Researcher: How can a small helical binder grip a site that mixes greasy side chains, charges and exposed backbone? The target is a DUF1425 domain-containing protein from Gammaproteobacteria, possibly just one domain of it.

Target: MNRDFHGLRSLLPGKAAWLIPALVLLLSACATHKTPDEVVLAPSLTGLVQIETLTESNDNGLLRVKITGRNMIDRVLTMDYQFDWLDKDGQMVDSVLSRKTRFTADRLRYFTIDGIAPSADVVSYRLYIDERAR

Starting binder, 92 residues: EEDDEELLEAILEEAKSSKLTREQYLRQVAAFLASRLRNAGRNSGDIDIEELADFLSEEFMRRAKSENGGADDEDAAFRYAVRALLRYLERQ

Predicted starting complex, target first:
């Protein structure tokens, strides 16, 4: 009877240790989608827009960033986006093509944002999305 | 809302100082403009950056291949291609 307690100590800590990470993963899965760290949503868009995917690829030696998001509400949202392209030293690589750009997302519909870095020196980015009154 | 002529001139000026080839820069222009249009209306999901880049490249190549092409012809071809895309986007 009491010999099961020796195995219990070994099994319970190991099994319980795995259960705790699994429980944390379940709690994360139950949370709403998290915005990727590279994407900055204006506070007014919290709960109105959900970023679904983020893909980084190489386009002829240049960083290409594509995101998909969804308008979660039953009305058109008019928004702006802007890329900040950063080199290895964290310095912005300026471009006329990095200006704030207006776009709309139809009610309950998906939208995409796709950008190509202005230089091969770019290694990272921030994508800002703001709401614009219509 | 945006002054398209000012945008065109800024794009052309940046292209002259860019480390990128004309065709590489045209792909950036296509990505920039396509994202503005892709989400503007019911047809935004049909606009493919690859198709726009190919359209611009074909228009650029067609205009740049004169019998005696040169730097002035290349600038004119680039300007034409960007202007054509801007007009296309305005009609969407």

Modeller: It must cover the greasy parts while giving buried polar groups partners. Initially, binder helices 1 and 2 meet target V96 and L97, and helix 2 also crosses the strand carrying target D114 and I116. Every structure and outcome here is computed, with no experimental check.

Researcher: Does a variant with E1P, L20H and E50Q gain or lose affinity against the start?

Modeller: It is predicted to lose a great deal, with no reliable pose. Loop residue L20 rested on target L62, E50 in helix 3 paired with target R64, and E1 had no lasting contact. Weakening both the greasy contact and the charge pair may be responsible.

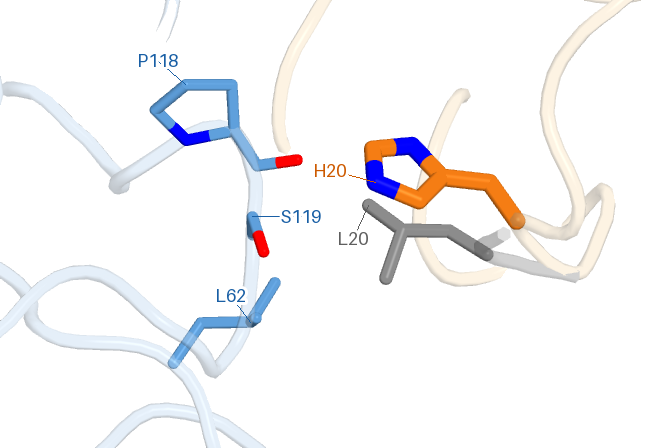
L20H on the earlier pose near target L62 and P118, with the old side chain gray, the new orange and target residues blue. These views use one predicted model apiece and draw its polar contacts as dashes; only those that persist from model to model count as bonds in the text.

Researcher: Are A10E and S18Y likely to harm binding?

Modeller: No, they are predicted to help, and this becomes the current lead. In helix 1, E10 keeps alanine's contact with target V96 and adds a salt bridge to R99. Where serine had no steady partner, Y18 lies against target V93, P118 and S119 and hydrogen-bonds to the D94 backbone. The pose shifts, and either edit could contribute.

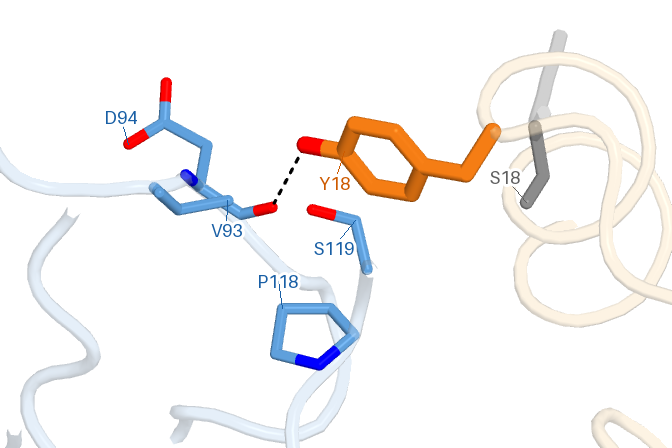
S18Y beside target V93, D94, P118 and S119.

Researcher: Is E14R with Q28E worth synthesizing for tighter binding?

Modeller: No, predicted binding is far worse, without a dependable pose. E14 in helix 1 hydrogen-bonded to target S95 and the V96 backbone. Q28 in helix 2 lay against target L97 and I116, bonding to the backbone of I116 and A117. Arginine cannot accept hydrogen bonds as glutamate does, and E28 would probably bury a charge.

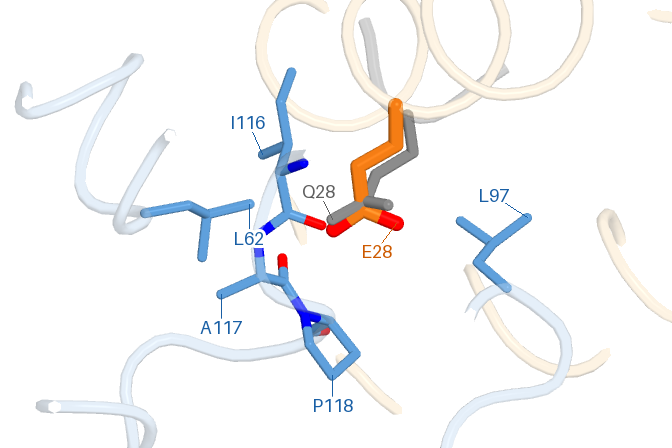
Q28E on the earlier pose, among target L97, I116 and A117.

Researcher: Do L7D, I11Y and Q28F improve on the current lead?

Modeller: No, they are a large predicted step backward, and placement becomes uncertain. In helix 1, L7 only grazed target V96 and R99, while I11 met L97. Two aromatic rings may crowd target L97, and phenylalanine cannot make Q28's hydrogen bonds.

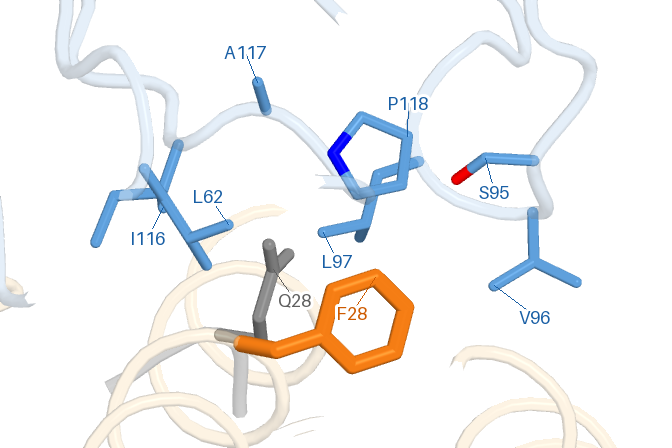
Q28F near target L97, I116 and A117.

Researcher: Does affinity rise or fall with Q24E and I49R?

Modeller: It falls sharply in the prediction, leaving no trustworthy pose. Q24 in helix 2 bonded to the target's N60 backbone and touched L62, while I49 in helix 3 touched target D114. Glutamate lacks the amide's hydrogen-bond donor, and arginine may be repelled by target R64.

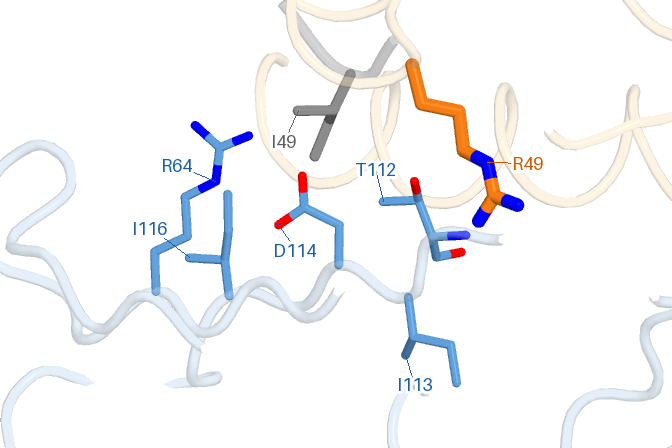
I49R on the earlier pose, near target R64, D114 and I116.

Researcher: Would Q28N and N39G be harmful?

Modeller: Yes, severely, by prediction. The shorter N28 keeps the bond to target A117 but loses L97 and the I116 backbone bond. Loop residue N39 hydrogen-bonded to target R102, whereas glycine merely brushes F103. Either loss could matter.

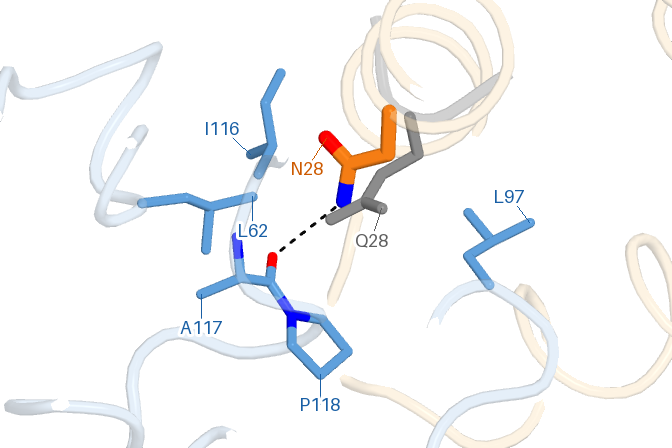
Q28N beside target L97, I116 and A117.

Researcher: Is the I11L, E23Y, R38E variant worth making?

Modeller: No, it is expected to bind far worse and finds no convincing pose. I11 met target L97, and E23 in helix 2 scarcely reached target N60. Loop residue R38 leaned on target F103 and bonded to the T112 backbone. Reversing that charge near target D114 is one plausible cause.

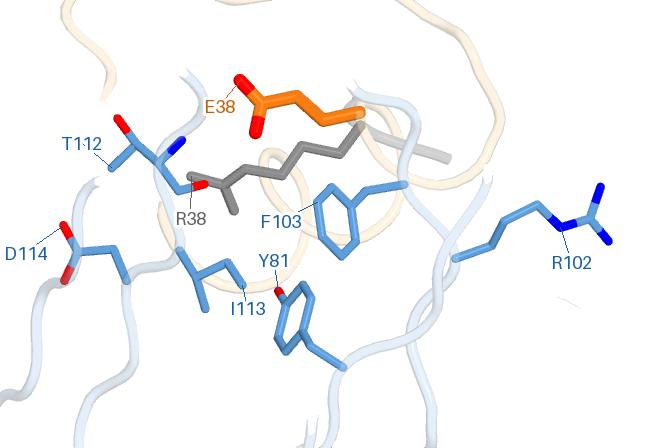
R38E on the earlier pose, near target F103, T112 and D114.

Researcher: Are E10L, E23M and I49S an improvement?

Modeller: No, a predicted step backward. L10 retains target V96 but forfeits the R99 salt bridge, and M23 has no steady partner. S49 trades packing for hydrogen bonds to target R64 and D114, which apparently fail to compensate. Binder N39 also loses a bond to target R102.

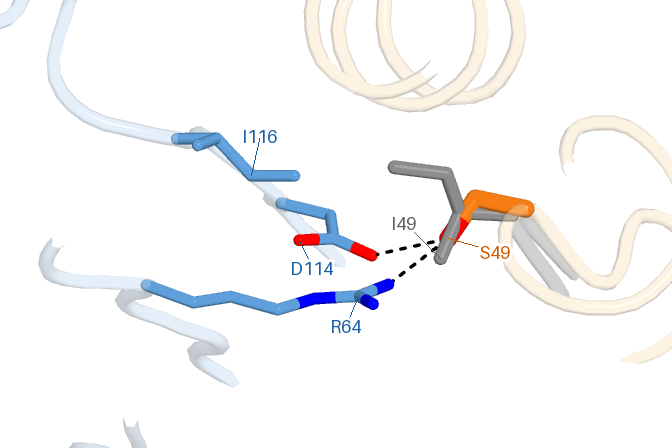
I49S beside target R64, D114 and I116.

Researcher: Do L7Q, L20F and Q28W gain or lose affinity?

Modeller: They lose heavily in the prediction, with no settled pose. L7 was peripheral, but L20 met target L62 and Q28 fitted against target L97 and I116. The larger rings may not fit there.

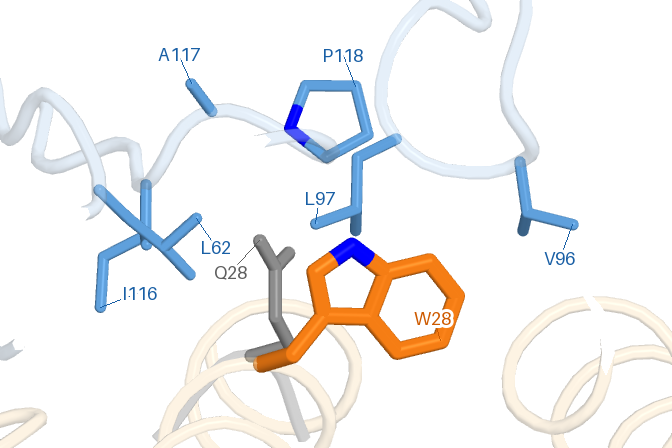
Q28W among target L62, L97, I116 and A117.

Researcher: Are N39G, I49F and G70T likely to hurt?

Modeller: No, they are predicted to be beneficial, making this the current lead. F49 leaves target D114 to lie against R64 and I116, plausibly suiting a flat, nonpolar ring. G39 gives up the bonds to target R102, so those look dispensable here. Loop position 70 stays off the interface. The pose shifts, bringing binder A31 against target D114 and G115, and binder S35 against target Y81. No edit earns the credit alone.

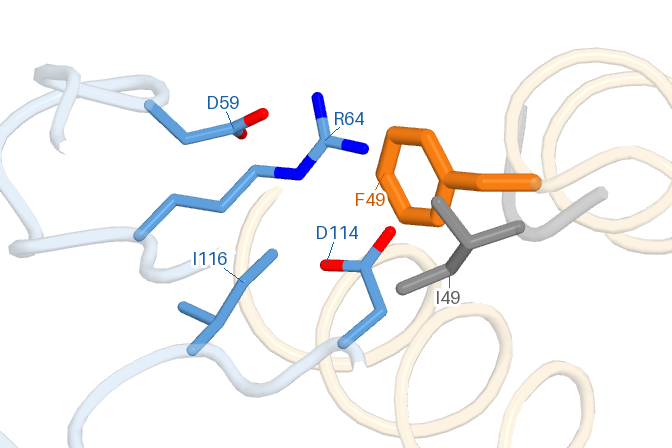
I49F near target R64, D114 and I116.

Researcher: Should I synthesize I11V with Q28L?

Modeller: No, modelled binding is much worse. The smaller V11 keeps target L97 but loses V96. L28 preserves glutamine's packing but cannot bond to the target's A117 backbone. The binder shifts, and its A31 leaves target D114 and G115.

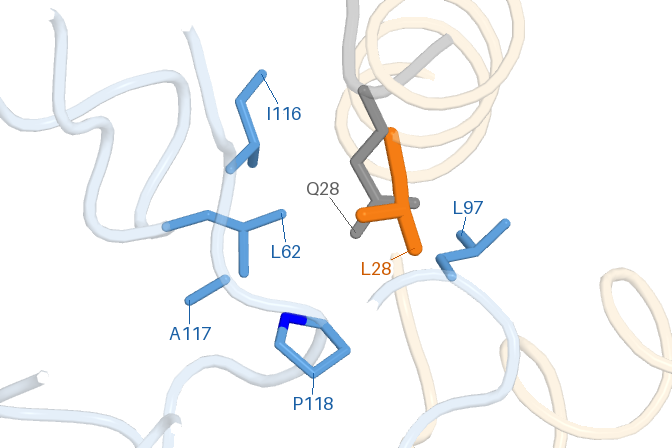
Q28L beside target L97, I116 and A117.

Researcher: Do I11V, Q28L and A31L together beat the current lead?

Modeller: No, they are predicted to fall far behind. V11 hardly reaches target V96 and L97, and L28 adds P118 but lacks the A117 bond. In helix 2, L31 touches target D114, G115 and I116 as alanine did. Its bulk may explain why binder S35 loses its bond to the target's D114 backbone.

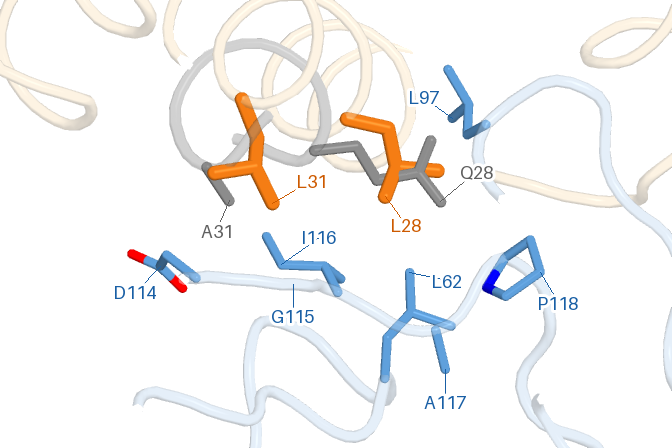
Q28L and A31L near target L97, D114, G115 and I116.

Researcher: What happens to affinity with Q28L and D73E?

Modeller: It drops steeply in the prediction. Position 73, in helix 4, has no steady target contact either way, so suspicion falls on L28. It touches more of the target, including A117 and P118, but loses the A117 hydrogen bond. Extra packing seems a poor substitute.

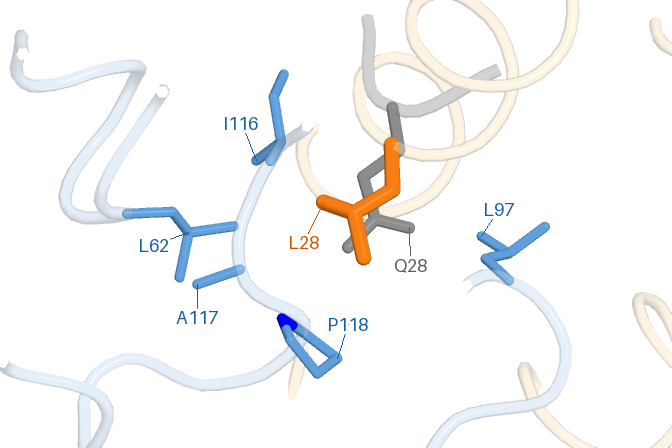
Q28L among target L97, I116, A117 and P118.

Researcher: Are R42L and G69A harmful?

Modeller: Yes, they are predicted to weaken binding. Neither loop position holds the target before or after, and binder Y18 even regains target V93. The contacts don't explain this result.

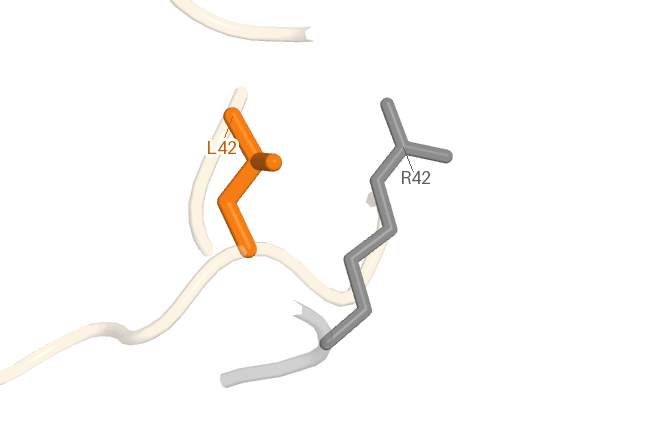
R42L with the old binder laid onto the new pose, and no target residue near enough to draw.

Researcher: Is Q28L with A31L and A40E worth making?

Modeller: No, expect much weaker binding. L28 loses target L97 and the A117 bond, while loop position 40 stays clear of the target. L31 keeps alanine's partners, but binder S35 loses target Y81 and D114, and binder F49 loses target I116. Leucine may be propping the helix off the strand.

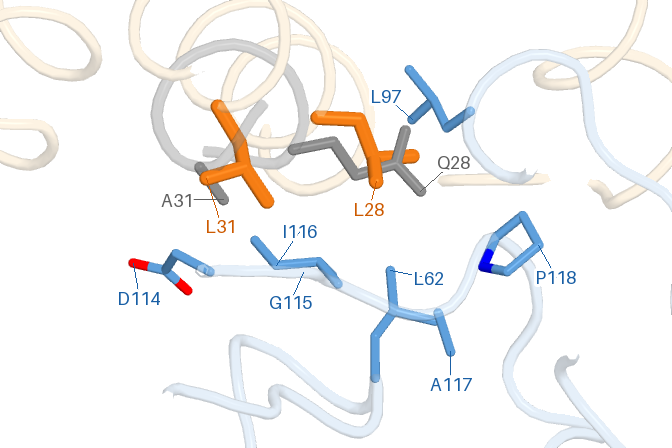
Q28L and A31L beside target D114, G115, I116 and A117.

Researcher: Do E10R, A31K and E50T improve matters?

Modeller: No, they are a major predicted setback, with no credible pose. E10 paired with target R99, which arginine would likely repel. Lysine may be too long for A31's place against target D114, G115 and I116. E50 only skimmed target R64.

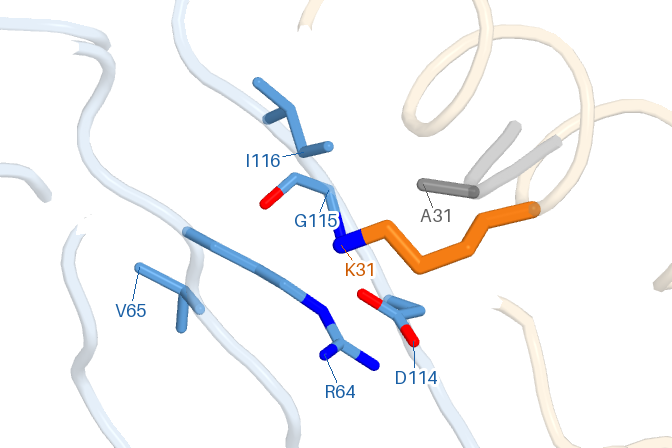
A31K on the earlier pose, near target D114, G115 and I116.

Researcher: Which design comes out best?

Modeller: The one carrying A10E, S18Y, N39G, I49F and G70T. Its predicted binding is far better than the start's, and its interface is modelled with confidence.

Final binder: EEDDEELLEEILEEAKSYKLTREQYLRQVAAFLASRLRGAGRNSGDIDFEELADFLSEEFMRRAKSENGTADDEDAAFRYAVRALLRYLERQ

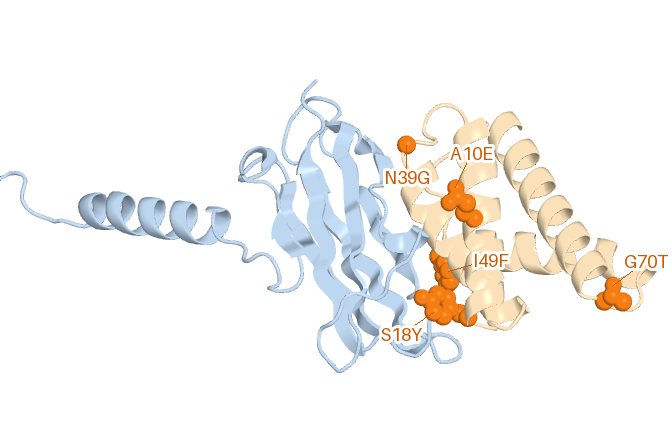
The whole final complex, target pale blue and binder pale orange, with side chains that differ from the start as orange spheres.

Researcher: What does this target want from a binder?

Modeller: The predictions favor greasy packing combined with hydrogen bonds to its backbone. Binder Q28 shows this best, touching target L97 and I116 while bonding to A117. Every variant replacing it fared far worse, though always with other edits. Binder E14, Q24 and S35 supply further backbone bonds, and R27 pairs with target D59.

For packing, they favor I11 against target V96 and L97, L20 against L62, and a small A31 over G115. The improved variants add an acid at binder position 10 facing target R99, a tyrosine at 18 against P118, and a phenylalanine at 49 against R64 and I116. Grouped edits leave individual effects uncertain, but the predictions argue against replacing Q28, enlarging A31 or placing positive charges opposite the target's arginines.